Fitting a helical minibinder to a DUF3168 domain

A surface built from loops and strands poses a mixed chemical problem: its nonpolar side chains offer area to bury, but any polar group covered along with them gives up water and needs a new partner. The site considered here is of this kind, and belongs to a DUF3168 domain-containing protein from Desulfovibrionaceae. All structures and outcomes below come from computation, with none measured by experiment.

The target sequence is: MLTLASAVDFETALLRTLREDAGLSALVGNKVFPLAIPAGNYLPCVTFQRLGGRPANTLAGPSGLEEIDLLIDAWARDYHEAKAVAKAVRAAMPPSGPWFSAHLIEDQDLYEDGTNYFRVNMEFKVWFLETE

The starting binder, 71 residues long, is: NDLSEEERRKRMEEDARNMEGLAKMYNGALEALEAIKDDDDEEFKEALRRQLKRIEKAYKIFYEEYKRLAS

Co-folded model of the target and the binder:
């Protein structure tokens, strides 16, 4: 359920979108984390990282619109499971959402030698309108 | 406004791209509001109506710049 403030910042809107999506929740539950996987046994899960944001201003001044570069990683101990989580992430991310608009730019499949984790890295371009 | 022709074109392209993003969010908010039209949660409906107004305000800012640069 969205509050009256309707996600006062982007990270709150993103977390709600990912954790409330039925398809993704069926795979990872509420295991959506900023930046890093917590210590312990949390796979499969999703992590996200805001790489940066740029106000979309005009000559007359600010608009409130922000363009965000976002990374989302799907993590699992099995390759096909990581791909399934990534597919669910892509389905959960809204190209035409009321709070933000997100578009996949690039993805790649990775294997982390140090942990033996499979990872699908997804880069999104996001438009988010700041609230006052 | 003493922009070169290249700078003017680039800014108009950015305005159009930002308007496209805002239009997508506007349509999403309209769709969400329609989807809950029969629900009792007036707080949600009002939040979506405020979002529609915020999107429209931002859209007009880019639209006015686009028109000015196009004239």

The binder presents two helices. The first lies against the target's Leu65, Trp127 and the stretch from Ser96 to His103. The second runs from the target's N-terminus, past Trp99 and Leu129, to the loop containing Thr58. Each variant is made from, and compared with, the best design so far, called the incumbent.

The first variant changes arginine 17 to glutamine in the first helix, where the arginine only grazes the target's Trp127. It performs on a par with the incumbent in silico and is not kept. Glutamine grazes the same ring, suggesting that the positive charge contributes little.

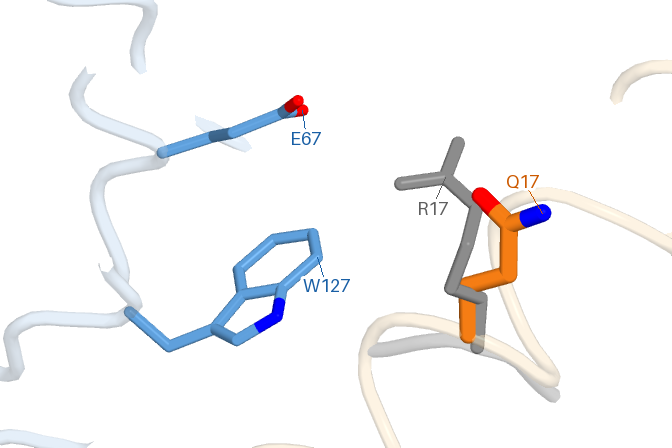
Arginine 17 to glutamine near the target's Glu67 and Trp127, with the old side chain gray, the new one orange and target residues blue. Each close-up shows one of several predicted models, with close polar atoms joined by dashes; the text follows the consensus of the predictions, so the two can differ.

Changing the same lightly engaged arginine 17 to glutamate reverses the charge. Again the variant ties in silico, and arginine stays. The faint contact with the target's Trp127 persists whether the residue is positive, neutral or negative, so this position is probably peripheral.

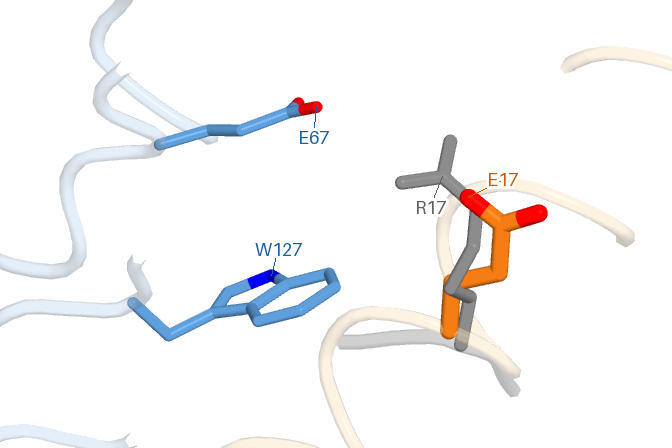
Arginine 17 to glutamate, shown with the target's Glu67 and Trp127.

In the second helix, the change of glutamine 51 to phenylalanine replaces a residue that hydrogen-bonds to the backbone of the target's Pro98 and rests against Trp99. This variant underperforms in silico by a wide margin. The ring meets the target's Pro98, Trp99 and Leu129 but cannot form the hydrogen bond. Added nonpolar contact apparently does not repay leaving that backbone without its partner.

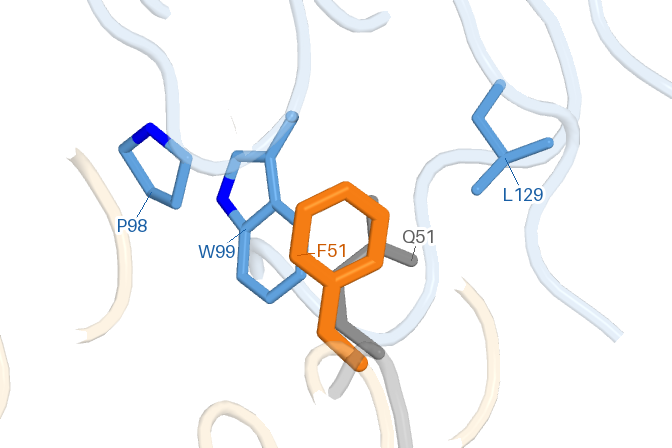
Glutamine 51 to phenylalanine beside the target's Pro98, Trp99 and Leu129.

Another variant combines alanine 32 to glycine with leucine 48 to serine. The alanine has no lasting target contact, whereas the leucine lies against the target's Pro98 and Trp99. In silico, the pair underperforms severely. Neither new residue holds a contact. Lost nonpolar cover over those rings is a plausible cause, but glycine may also destabilize the helix, and the effects cannot be separated.

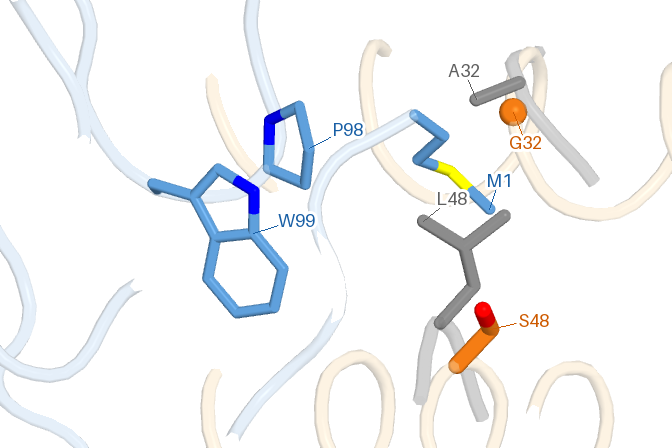
Leucine 48 to serine and alanine 32 to glycine, with the target's Met1, Pro98 and Trp99.

Methionine 25 to leucine is paired with glutamate 65 to valine. The methionine spans the target's Phe100, Ser101 and Trp127, while the glutamate touches Thr58 and hydrogen-bonds to the backbone of Leu59. The variant underperforms in silico. Of those partners, leucine retains only Phe100 and valine none. Either the shorter reach of the branched leucine or the missing hydrogen bond could be responsible.

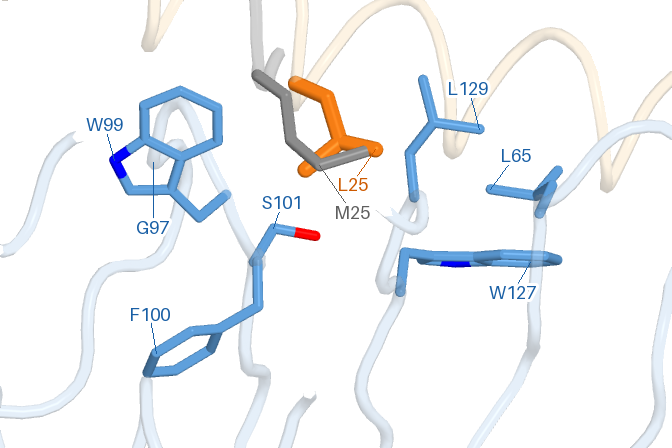
Methionine 25 to leucine among target residues including Phe100, Ser101 and Trp127.

The change of arginine 11 to lysine concerns a side chain that leans on the target's Leu59. The result is level with the incumbent in silico and is not adopted. Lysine keeps that contact, adds the target's Thr58 and hydrogen-bonds to the backbone of Asn57. These additions bring no evident benefit, perhaps because water competes well for an exposed amine.

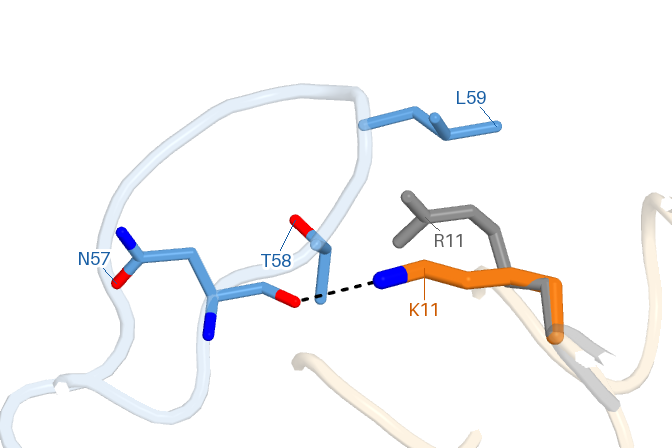
Arginine 11 to lysine at the target's Asn57, Thr58 and Leu59.

Phenylalanine 44 to methionine comes together with alanine 58 to valine. The phenylalanine contacts the target's Met1, and the alanine just reaches Ser63 and Leu129. In silico the variant matches the incumbent, which remains in place. Methionine merely brushes the target's Trp99, while valine settles against Leu129. Both changes may be tolerated, or a gain may offset a loss.

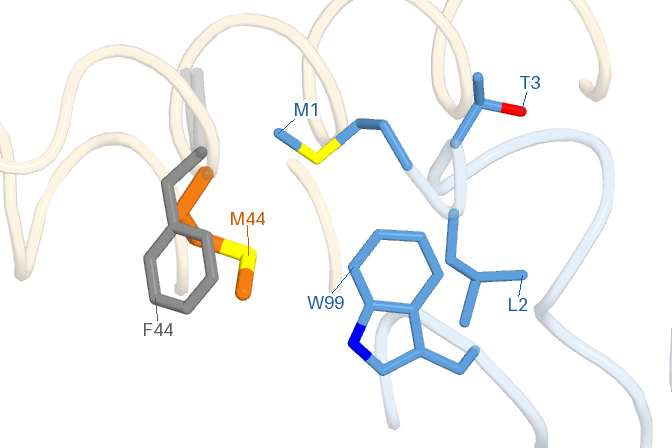
Phenylalanine 44 to methionine, with the target's Met1, Leu2, Thr3 and Trp99.

Alanine 58 to isoleucine is combined with phenylalanine 62 to asparagine. The alanine is marginal to the interface, but the phenylalanine covers the target's Ala56, Thr58, Ser63 and Leu65. This combination underperforms greatly in silico. Isoleucine engages the target's Ser63 and Leu129, asparagine only skims Thr58, and the binder's Ile55 loses Leu129. Crowding by isoleucine, a polar amide over a partly nonpolar patch, or both could account for the result.

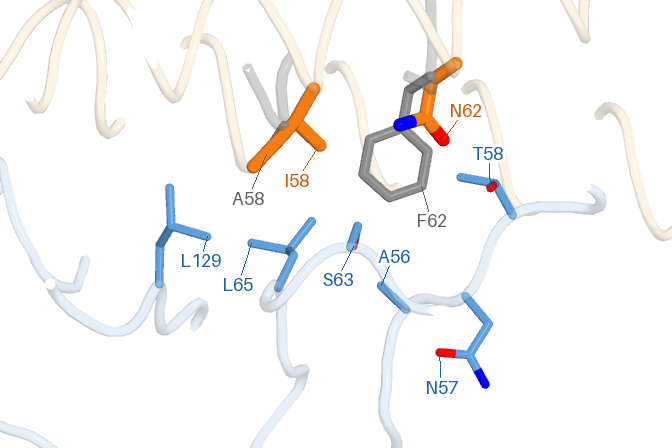
Phenylalanine 62 to asparagine and alanine 58 to isoleucine, with target residues including Ala56, Thr58, Ser63, Leu65 and Leu129.

Asparagine 18 to valine replaces an amide that sits against the target's Leu65 and hydrogen-bonds to Trp127. The variant underperforms the incumbent in silico. Valine touches both residues but has no polar side-chain group, and the binder's Glu14 now lies close to the target's Glu67. The lost bond and the repulsion between like charges probably both contribute.

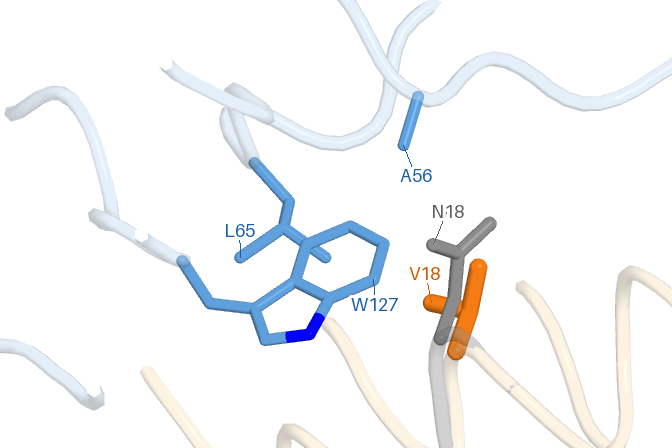
Asparagine 18 to valine, with the target's Ala56, Leu65 and Trp127.

Alanine 29 to methionine lengthens a side chain in direct contact with the target's Pro98. Here the variant underperforms drastically in silico. The model cannot place the binder reliably, so no new contacts can be described. A reasonable inference is that the helix passes too close to the proline to admit so long a residue.

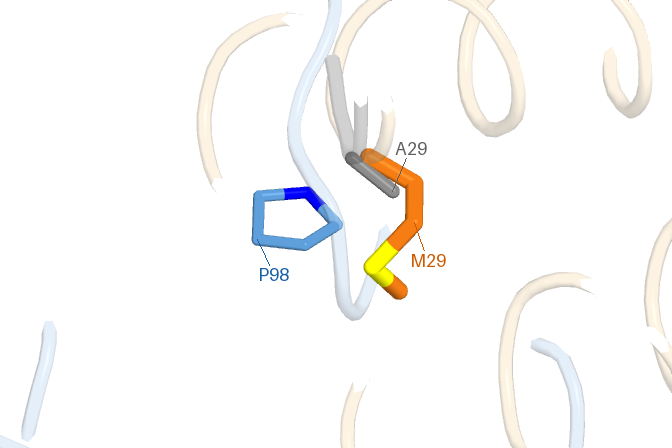
Alanine 29 to methionine, shown with the target's Pro98.

Leucine 3 to isoleucine alters the binder's N-terminal loop, where the leucine makes glancing contact with the target's Leu59. The variant holds even in silico and is set aside. Isoleucine has no persistent contact, which suggests that the original one matters little.

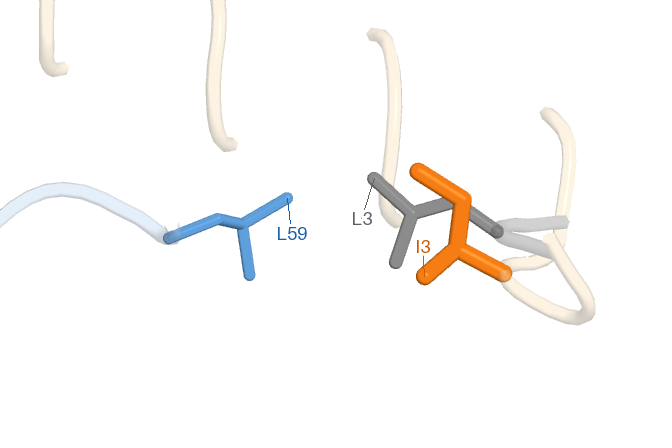
Leucine 3 to isoleucine, shown with the target's Leu59.

Asparagine 18 to histidine accompanies alanine 47 to tyrosine. The asparagine engages the target's Leu65 and Trp127, and the alanine touches Leu4. Together they underperform heavily in silico. Histidine contacts the target's Ala56, Leu65 and Glu67, hydrogen-bonding to Glu67 instead of Trp127. Tyrosine keeps the target's Leu4 and hydrogen-bonds to Trp99, but the binder's Leu48 and Gln51 lose their hold on that tryptophan, and Leu48 also leaves Pro98. The new bonds seem a poor trade for the arrangement they displace, though neither change can be blamed alone.

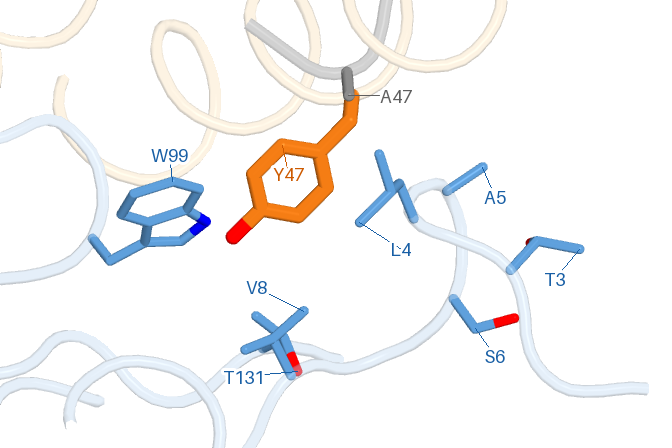
Alanine 47 to tyrosine among target residues including Leu4, Ala5 and Trp99.

Lysine 24 to asparagine shortens and neutralizes a side chain lying along the target's Ser96 and His103. This variant outperforms in silico and becomes the incumbent. Asparagine keeps the target's Ser96 and gives up His103. The contacts do not explain the gain, although a compact, neutral residue may cost less to immobilize and desolvate than lysine.

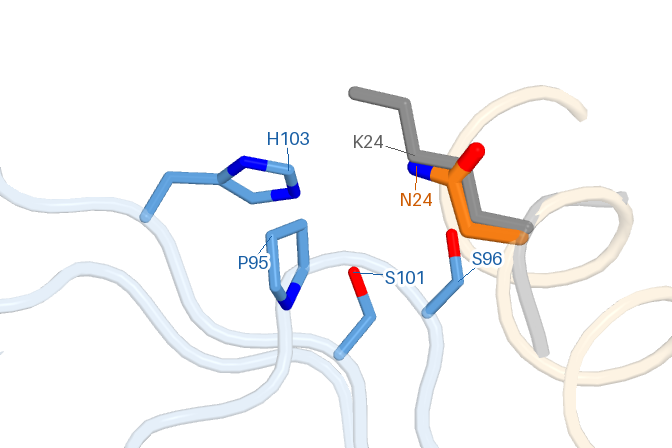
Lysine 24 to asparagine near the target's Pro95, Ser96, Ser101 and His103.

On this background, glycine 21 to leucine is paired with glutamate 65 to aspartate. The glycine lies at the edge of contact with the target's Ser101 and Trp127, and the glutamate engages Thr58 and the Leu59 backbone. The pair underperforms in silico. Aspartate retains the target's Thr58 but loses the backbone hydrogen bond. Leucine meets the target's Trp127, while the binder's Asn18 loses its bond to that ring and its Asn24 and Met25 leave Ser96 and Ser101, respectively. The leucine may be too bulky, the aspartate too short, or both.

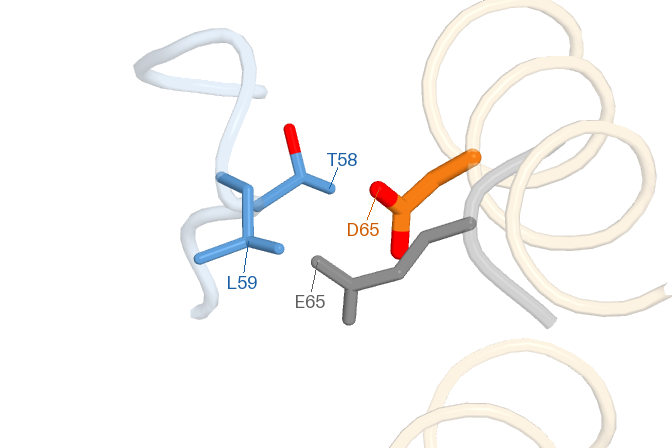
Glutamate 65 to aspartate beside the target's Thr58 and Leu59.

Glycine 21 to alanine is tried with asparagine 27 to aspartate. The glycine faintly contacts the target's Ser101 and Trp127, and the asparagine has no stable partner there. In silico this variant outperforms the incumbent, and both changes are carried forward. Alanine rests on the target's Trp127, which the binder's Met25 relinquishes, while aspartate remains off the interface. A methyl group plausibly fills a small gap and favors the helix, but an effect of the added charge cannot be excluded.

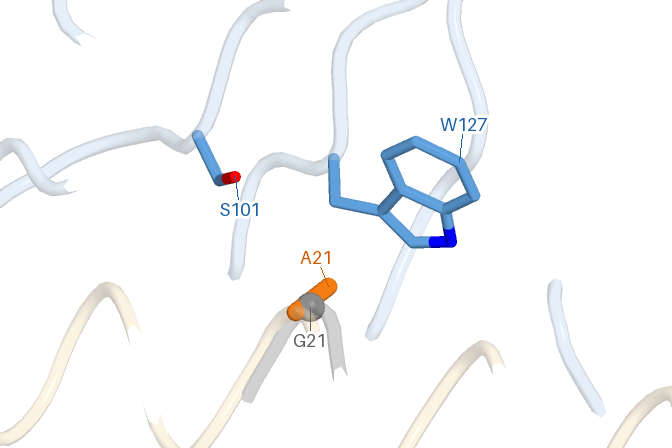
Glycine 21 to alanine, with the target's Ser101 and Trp127.

Phenylalanine 62 to valine removes the ring lying across the target's Ala56, Thr58, Ser63 and Leu65. The variant is comparable to the incumbent in silico, and phenylalanine is retained. Valine only skims the target's Thr58 and Ser63, while the binder's Met25 gains Trp99. The ring thus appears dispensable here, so its loss alone is a doubtful explanation for the earlier result with asparagine and isoleucine.

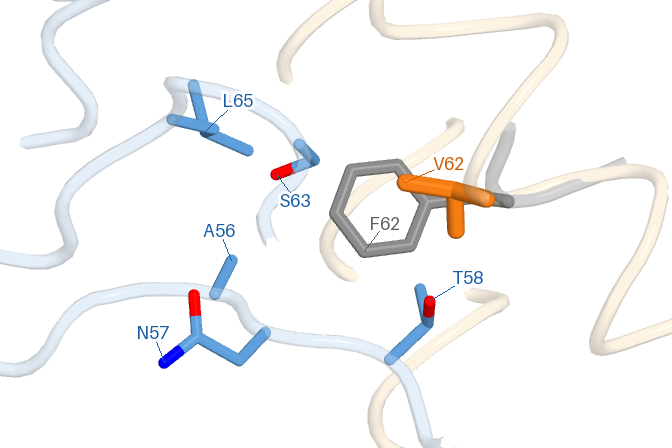
Phenylalanine 62 to valine, with the target's Ala56, Asn57, Thr58, Ser63 and Leu65.

Alanine 47 to phenylalanine enlarges a residue that, in the incumbent, touches the target's Ala5. It underperforms in silico. The ring keeps that contact and reaches the target's Trp99, but the binder's Leu48 and Gln51 both lose the tryptophan. Tyrosine at this position was accompanied by the same losses, suggesting that an aromatic ring displaces better-placed neighbors.

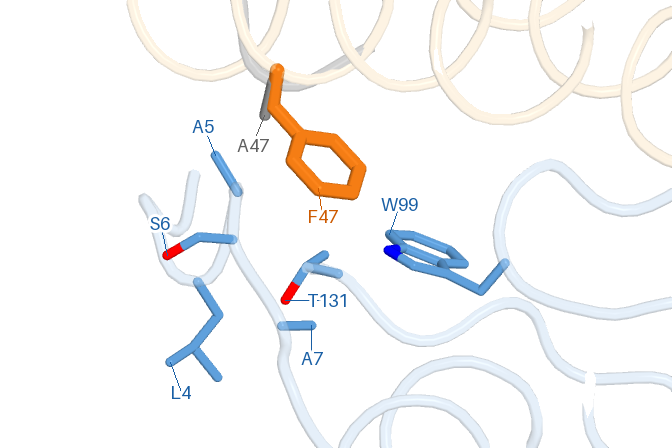
Alanine 47 to phenylalanine among target residues including Leu4, Ala5 and Trp99.

The best design overall carries lysine 24 to asparagine, glycine 21 to alanine and asparagine 27 to aspartate. It outperforms the starting binder in silico, and its interface is predicted with confidence.

Its sequence is: NDLSEEERRKRMEEDARNMEALANMYDGALEALEAIKDDDDEEFKEALRRQLKRIEKAYKIFYEEYKRLAS

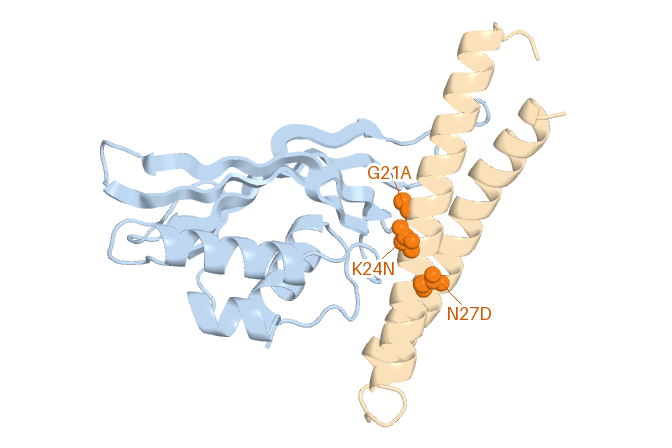
The final complex, with the target pale blue, the binder pale orange and side chains that differ from the start as orange spheres.

The predictions favor a binder with well-placed polar groups amid closely fitted nonpolar ones. The binder's Gln51 should bond to the target's Pro98 backbone and its Asn18 to Trp127. Its Glu65 appears to need its length to reach the Leu59 backbone, and its Met25 and Leu48 supply nonpolar contact around Phe100 and Trp99, although these three were changed only in pairs. In the modelled complex, the binder's Leu22 and Ile55, never varied, also cover the target's Leu65 and Leu129.

Where the helices approach the target closely, the predictions favor small residues: alanine at binder positions 29 and 47, probably alanine at 21, and asparagine over lysine at 24. Binder positions 3, 11 and 17 tolerate the alternatives tried, and 62 accepts valine. The changes to avoid are those that trade the hydrogen bonds at 18 or 51 for nonpolar contact, or force bulk against the target's Pro98 and Trp99.